Researcher: The target is a DUF4249 domain-containing protein from Hymenobacteraceae: MKKYLFLLLYSALLFSSCEEVIEYDLPEDAAKVVIEGLVTDQPGPYSVRLSSSKGYLNQGPSSGFDNAVVRISDNEGFEEILQAKGNGLYQTSQLQGKRGNTYSLRVQLNGQEYTASSYLKPVSTIDSLVYRFKKGNAQVEEGYYGTFYFREPAGKGDLYKFNIYVNGERDKEIIAINDDLYDGNYGDPEIGIELEEGDVMKVEMLSLDRPGYEFFRVLSRMQYYTGGPFDSPPANAPGNISNGALGYFGASAISIIEQKVQNGTIRE

The starting nanobody, numbered sequentially along its chain, is: EVKLVESGGGLVQPGGSLRLSCAASGSLDSMYRVGWYRQTPGKQRDLVADIIARIWTGYGDSVKGRFTISRDNTKNTVYLQMNSLKPEDTAVYYCYGENGLDEEYWGQGTQVTVSS

Modelled complex:
């Protein structure tokens, strides 16, 4: 009798010690909705892109959402539901952005609502774009370099994004500038892209609201993050989308100049 | 941490040329802004030239057309080519860098003297 009682106690101890560890499916960083869009004073169509952020993998692109209702409205009573084009892309068909209007985004997706608004601020005109030849050496590639001139408006808080194109190809640098970088009445940056006679440079100067400036400023700095063992990753680019979405929806005026490298645009 | 070291300063006659070099101890690939400042005794440092976002280049009014800034990321070096030098260009020239984390770096300076 005592022998069987001891065996039963020993068996109970073995069963208690062999209980399986419950594997938890801990949520990794939850995927977030990413919303990106821009209304301008240039001819449409304008685009809004909806995607999911990468939460589980450091590889591969985000997936698009094609099942949303995407609406843009203005402060004058115009409203448009954008057309889905696939891969999370939505486009306007009738909206024309106007300087001085405020544009509002409303996205309904999977029972959630995301909103943003942006003021389409007027932008100064780019006055000229001219080219100067530089004789090459070990540090400077021989060729033509463009300088453009634009007027700084009076007052503080003017914020810009610049897009540079050479022969129709957009340069990859993200250039977000505040007017604290310029002294006096004009900006006169030189673009450090070597050009040949016959090449065409286009410069787009976009007005930004402050959320847009901060968004692109952080993205610009992310281009300079190397990821070394002592480097911290940059903070996520702050956006203006409600309800915890990432990304930025903006409205921008655009001033454009386009010039060929030729007689008449070359200076000494 | 990046360390900046200037070289190429010295004495030159008016109308002459100098090339300043700024060697970085780390990669210039992380530098959002690089540039040159100069300082005369009793004055603040003045911007001479800078490059923002690799391609956005600016010059101080007094040096436009005479000075050229460049960067060579493969050599981790920033250059200032100074032509048609004038006595008023006499100063200590400082290399400047700002990385993608808004950290600023300054060199110790190199003297440029323009005198007959």
């Amino acid at each position: 009798m005592k022998k069987y009682l001891f065996l039963l106690l020993y068996s109970a101890l073995l069963f208690s010690s062999c209980e399986e560890v419950i594997e938890y499916d801990l949520p990794e960083d939850a995927a977030k909705v990413v919303i990106e869009g821009l209304v301008t004073d240039q001819p449409g169509p304008y685009s809004v892109r909806l995607s999911s952020s990468k939460g589980y993998l450091n590889q591969g692109p985000s997936s698009g959402f094609d099942n949303a209702v995407v609406r843009i409205s203005d402060n004058e009573g115009f409203e448009e539901i954008l057309q889905a084009k696939g891969n999370g892309l939505y486009q306007t068909s009738q909206l024309q952005g106007k300087r001085g209007n405020t544009y509002s985004l409303r996205v309904q997706l999977n029972g959630q609502e995301y909103t943003a608004s942006s003021y389409l601020k007027p932008v100064s005109t780019i006055d000229s774009l001219v080219y100067r030849f530089k004789k090459g050496n070990a540090q400077v590639e021989e060729g033509y370099y463009g300088t453009f001139y634009f007027r700084e408006p009076a007052g503080k808080g003017d914020l810009y994004k610049f897009n540079i194109y050479v022969n129709g190809e957009r340069d990859k640098e993200i250039i977000a500038i505040n007017d604290d970088l310029y002294d006096g009445n004009y900006g006169d940056p030189e673009i450090g892209i070597e050009l040949e006679e016959g090449d065409v440079m286009k410069v787009e100067m976009l007005s930004l609201d402050r959320p847009g400036y901060e968004f692109f400023r952080v993205l610009s700095r992310m281009q300079y993050y190397t990821g070394g063992p002592f480097d911290s990753p940059p903070a996520n680019a702050p956006g203006n989308i409600s309800n915890g979405a990432l990304g930025y929806f903006g409205a921008s005026a655009i001033s454009i100049i386009e010039q060929k490298v030729q007689n008449g645009t070359i200076r000494e | 941490e990046v360390k900046l070291v200037e070289s190429g300063g010295g004495l030159v006659q008016p109308g002459g040329s100098l090339r300043l070099s700024c060697a970085a101890s780390g990669s210039l690939d992380s530098m959002y802004r690089v540039g040159w400042y100069r300082q005369t005794p009793g004055k603040q440092r003045d911007l001479v030239a800078d490059i923002i976002a690799r391609i956005w280049t600016g010059y101080g009014d007094s040096v436009k057309g005479r000075f050229t800034i460049s960067r060579d990321n493969t050599k981790n070096t920033v250059y200032l080519q100074m032509n048609s030098l004038k006595p008023e260009d006499t100063a200590v020239y400082y290399c400047y860098g700002e990385n993608g984390l808004d950290e600023e770096y300054w060199g110790q300076g190199t003297q440029v003297t323009v005198s007959s």

Modeller: All structures and binding outcomes here are predictions, with no measurements behind them.

Researcher: In the first round, does binding go down after the nanobody replacement S30→Q?

Modeller: No, predicted binding stays level. In CDR1, S30 only grazes the target's Y224 and T226. The longer glutamine rests against T226, with no apparent benefit, so we keep the starting design.

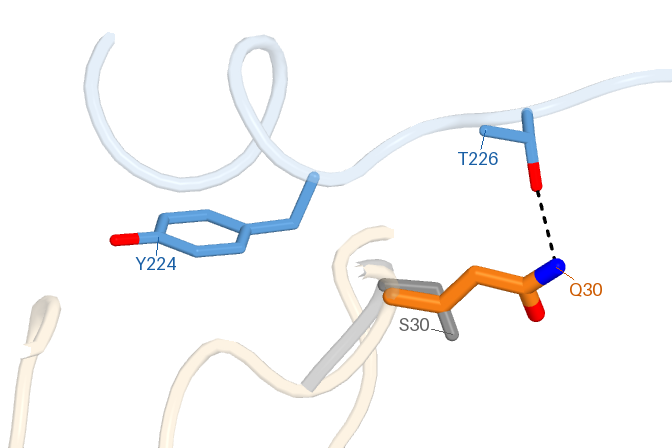
S30→Q beside target Y224 and T226, with the old side chain gray, the new one orange and target residues blue. In every panel, a dashed line is a polar contact in that particular model; the description keeps to bonds found in a majority of the models.

Researcher: Does R54→K make it a weaker binder?

Modeller: Not weaker, just equivalent in the prediction. R54, in CDR2, forms a salt bridge with target E173 and lies against Y224. Lysine touches both and gains a backbone hydrogen bond to Y224, but loses the salt bridge, which suggests that pairing is dispensable. Arginine stays.

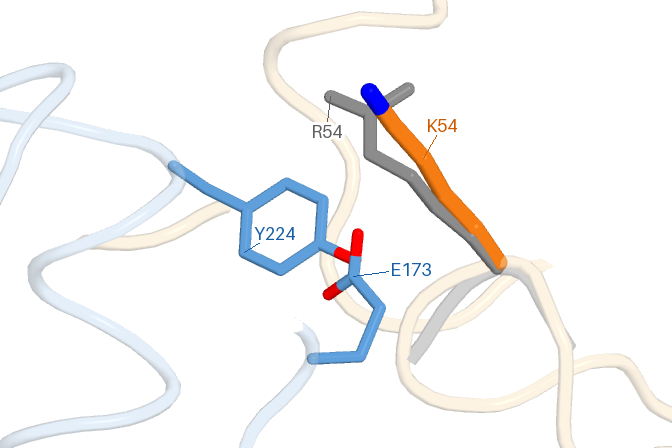
R54→K with target E173 and Y224.

Researcher: Does I55→S improve or worsen binding?

Modeller: It worsens predicted binding. I55, in CDR2, packs against target E173, I175, G192 and I193, and its backbone hydrogen-bonds to that of G192. Serine makes only glancing contacts, the pose shifts, and the binder's W56 loses its hydrogen bond to target Y182, though new bonds form elsewhere. A small polar side chain probably cannot fill this largely hydrophobic patch. We keep isoleucine.

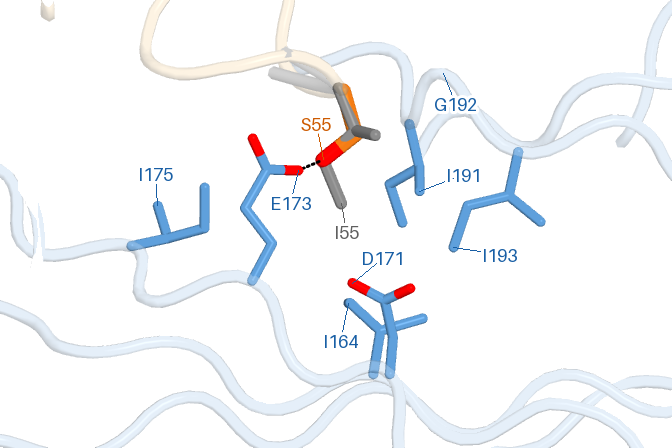
I55→S among target residues including E173, I175, G192 and I193.

Researcher: After Y32→V, does binding go down?

Modeller: No, it is predicted to go up. This CDR1 tyrosine lies against target Y224, whereas valine sits against S220 and R221 on the same helix. The binder's S30, R33 and A53 gain packing on target R221, L181 and I175 respectively, while the R54–E173 and D102–R221 salt bridges disappear. Removing the bulky ring may let the loops settle closer. This becomes the best design so far, and we build on it.

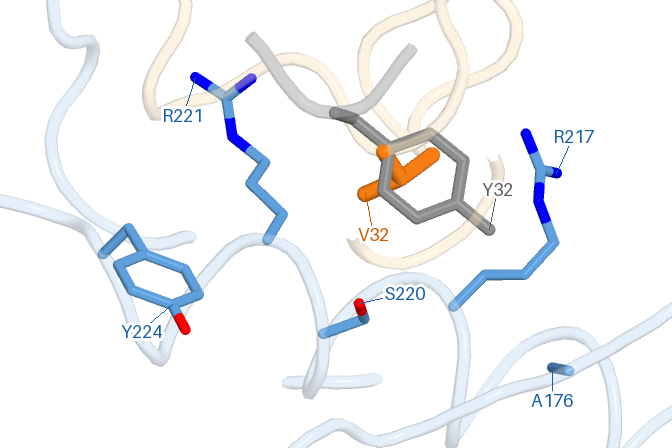
Y32→V with target S220, R221, Y224 and their neighbours.

Researcher: Is it a weaker binder with A53→N?

Modeller: Yes, far weaker in the prediction. A53, in CDR2, rests on target I175. Asparagine instead hydrogen-bonds to S220 and the backbone of I174, while the binder's S30, R54 and W56 lose packing on target R221, E173 and F150 respectively. The site seems too tight for a larger polar group, even one that finds partners. Alanine stays.

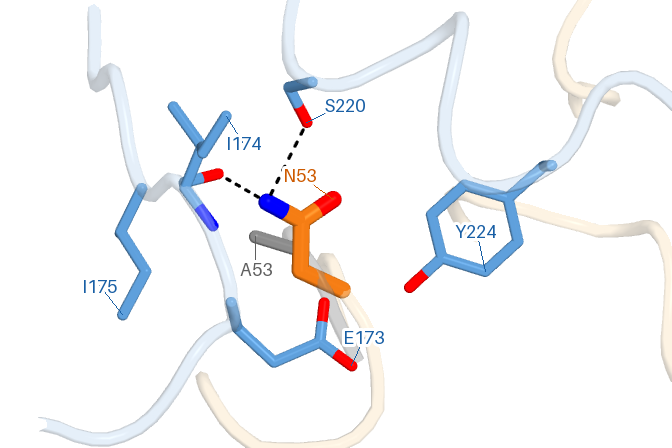
A53→N with target I174, I175, S220 and their neighbours.

Researcher: Does S30→D help or hurt?

Modeller: Neither; it looks neutral in the model. Serine now packs against target R221, and aspartate keeps that contact and adds a salt bridge. The cost of pulling water away from the charges may cancel the attraction. We don't carry it forward.

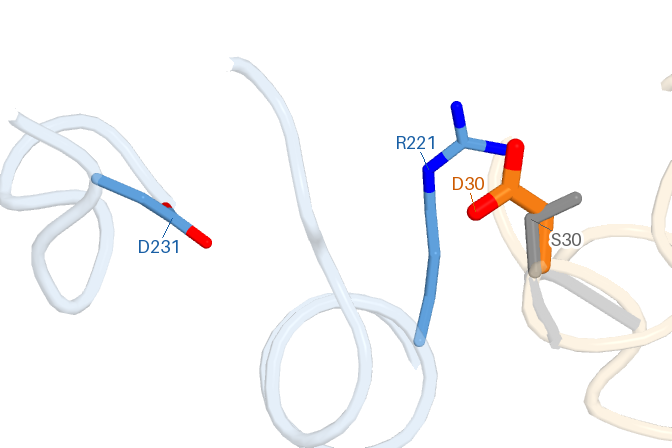
S30→D with target R221 and D231.

Researcher: Does binding drop with T57→I?

Modeller: No, predicted binding rises. At this CDR2 position, both residues pack against target E190 and form a backbone-to-backbone hydrogen bond with it, so the contacts don't explain the gain. Isoleucine might cover the nonpolar stem of the glutamate better. It joins V32 in the best design so far.

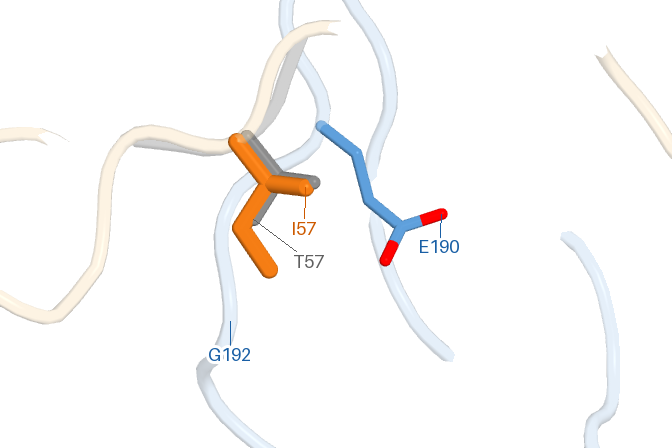
T57→I with target E190 and G192.

Researcher: Would I52→V make a weaker binder?

Modeller: No, the model puts it on a par. Both side chains reach from CDR2 to target I177, so the extra carbon seems unnecessary. The binder's D29 loses contact with target Y224 at no evident cost. We keep I52.

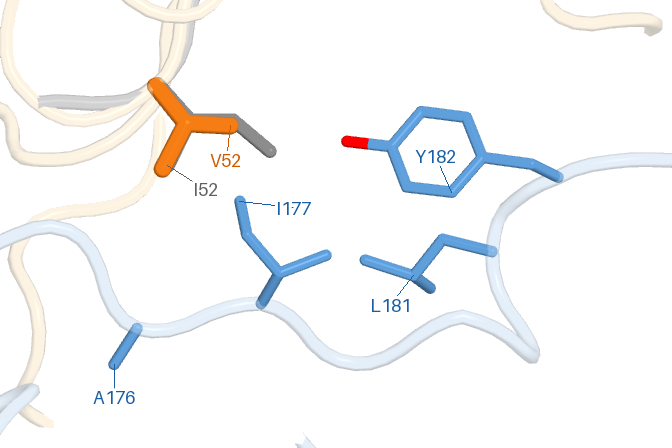
I52→V with target A176, I177, L181 and Y182.

Researcher: Is binding better or worse with S27→G?

Modeller: Neither, as predicted. S27, in CDR1, just brushes target D231, and glycine has no lasting contact. The binder's D29 and S30 also come away from target Y224 and R221, which suggests this edge contributes little. Serine stays.

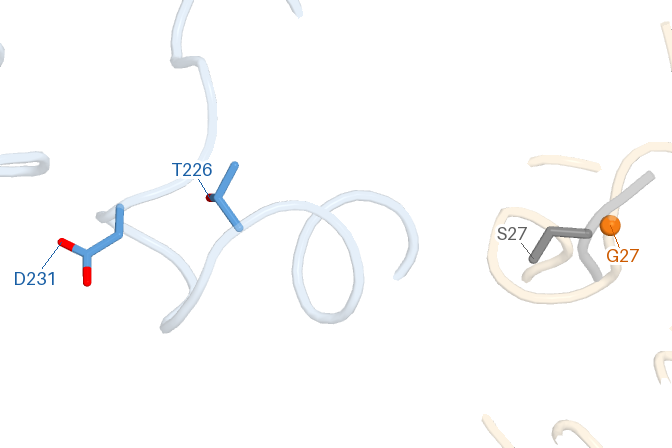
S27→G with target T226 and D231.

Researcher: Does D102→Q bring binding down?

Modeller: No, computed binding holds level. D102, in CDR3, now sits near target E214, another negative charge. Glutamine replaces that pairing with a hydrogen bond, and the binder's V32 gains contact with target R217. That sounds favorable, but the repulsion may have been mild to begin with. The replacement is not kept.

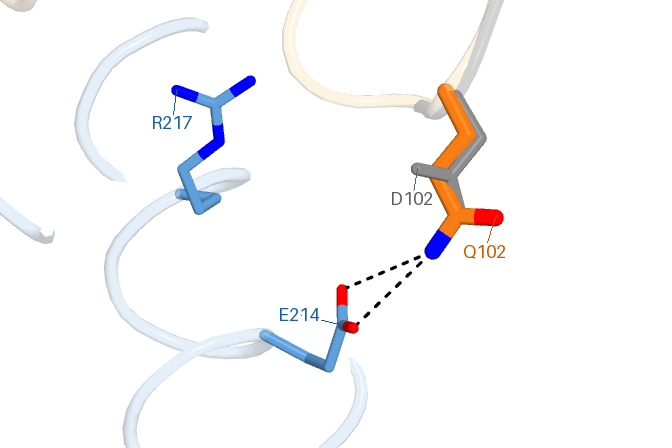
D102→Q with target E214 and R217.

Researcher: Does N99→E weaken the binder?

Modeller: It is predicted to be equivalent. N99, in CDR3, makes a backbone hydrogen bond to target R221, while glutamate packs against that arginine and forms a salt bridge. The binder's V32 and G100 gain contacts with target R217, L101 moves from R221 to E214, and S30 leaves R221. The gains and losses may cancel. We keep N99.

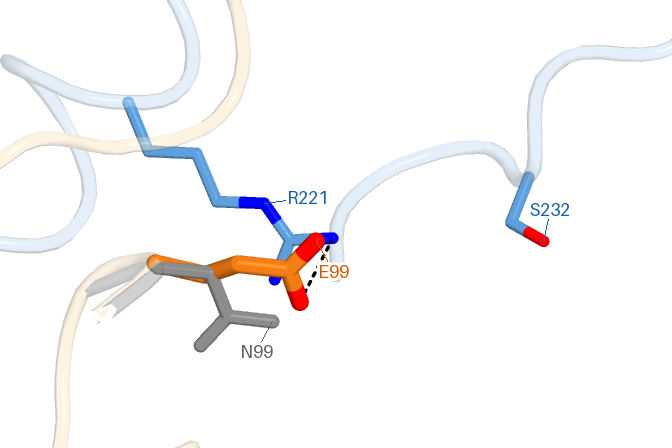
N99→E with target R221 and S232.

Researcher: Does S27→K improve or worsen things?

Modeller: Neither; the prediction is neutral. Serine skims target D231, but lysine makes no stable contact despite its opposite charge, and the binder's D29 again leaves target Y224. As with glycine, the position seems too peripheral to matter. Serine remains.

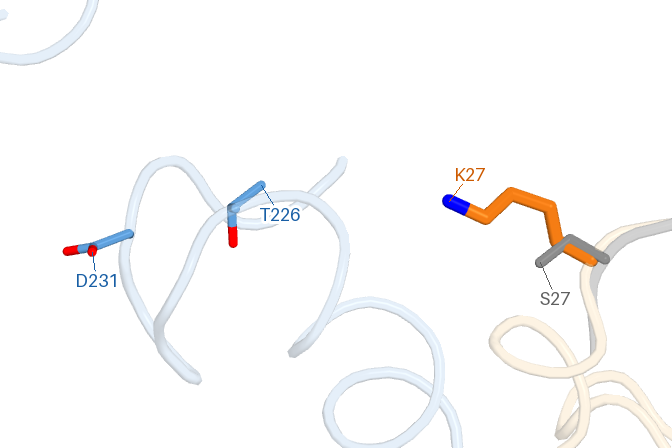
S27→K with target T226 and D231.

Researcher: Does binding fall after V32→E?

Modeller: No, it stays about the same in the model. Valine's packing on target S220 and R221 gives way to a hydrogen bond with S220, and the binder's S30 loses contact with R221. Since glutamate does as well as valine, the earlier gain probably owes more to losing the ring than to hydrophobicity. V32 stays.

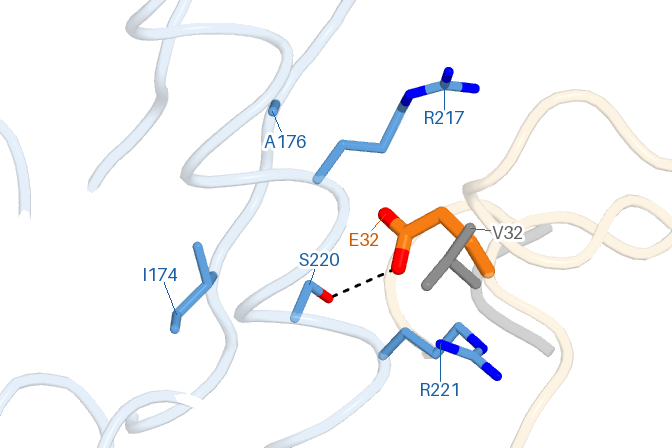
V32→E with target R217, S220, R221 and their neighbours.

Researcher: Is the binder weaker with S30→N?

Modeller: No, it is predicted to be comparable. Asparagine keeps serine's contact with target R221 and also reaches Y225. Like glutamine and aspartate here, it adds contact without a clear benefit, so we leave serine in place.

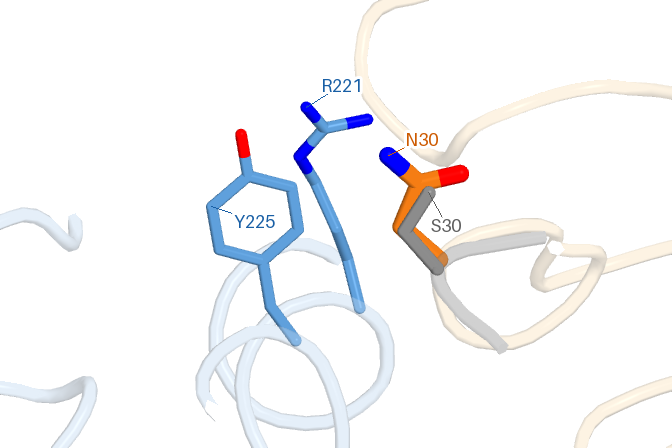
S30→N with target R221 and Y225.

Researcher: Which design is best overall?

Modeller: The one carrying Y32→V/T57→I, which has a confidently modelled interface and is predicted to bind far better than the start: EVKLVESGGGLVQPGGSLRLSCAASGSLDSMVRVGWYRQTPGKQRDLVADIIARIWIGYGDSVKGRFTISRDNTKNTVYLQMNSLKPEDTAVYYCYGENGLDEEYWGQGTQVTVSS

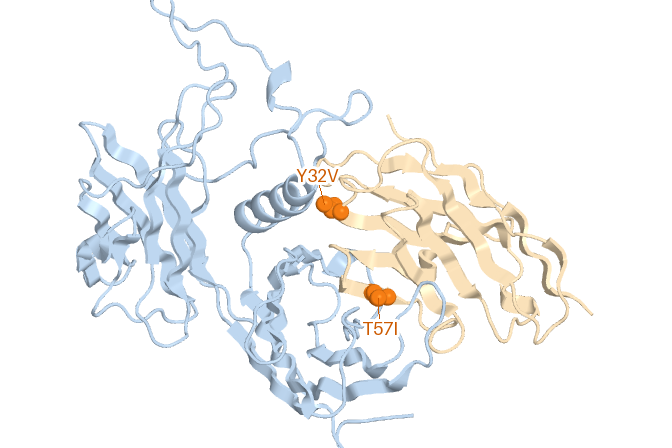
The final complex, with the target pale blue, the binder pale orange and the side chains that differ from the start as orange spheres.

Researcher: What does this target want from a binder?

Modeller: The predictions favor a close, largely nonpolar fit from CDR2. That means a small residue at binder position 53 against target I175, a bulky hydrophobic one at 55 against I175 and I193, and isoleucine over threonine at 57, with backbone hydrogen bonds to target G192 and E190. Isoleucine or valine serves at 52. The binder's W56 lies across target I175, I177 and P189, though no replacement tests its importance. At binder position 32, facing the target's S220 and R221, the models favor a side chain less bulky than tyrosine, whether valine or glutamate.

Binder positions 27, 30, 54, 99 and 102 tolerate the replacements tried, and added salt bridges to target R221 bring no predicted gain. The predictions argue against trading the close packing at 53 or 55 for polar side chains, even when new hydrogen bonds come with them.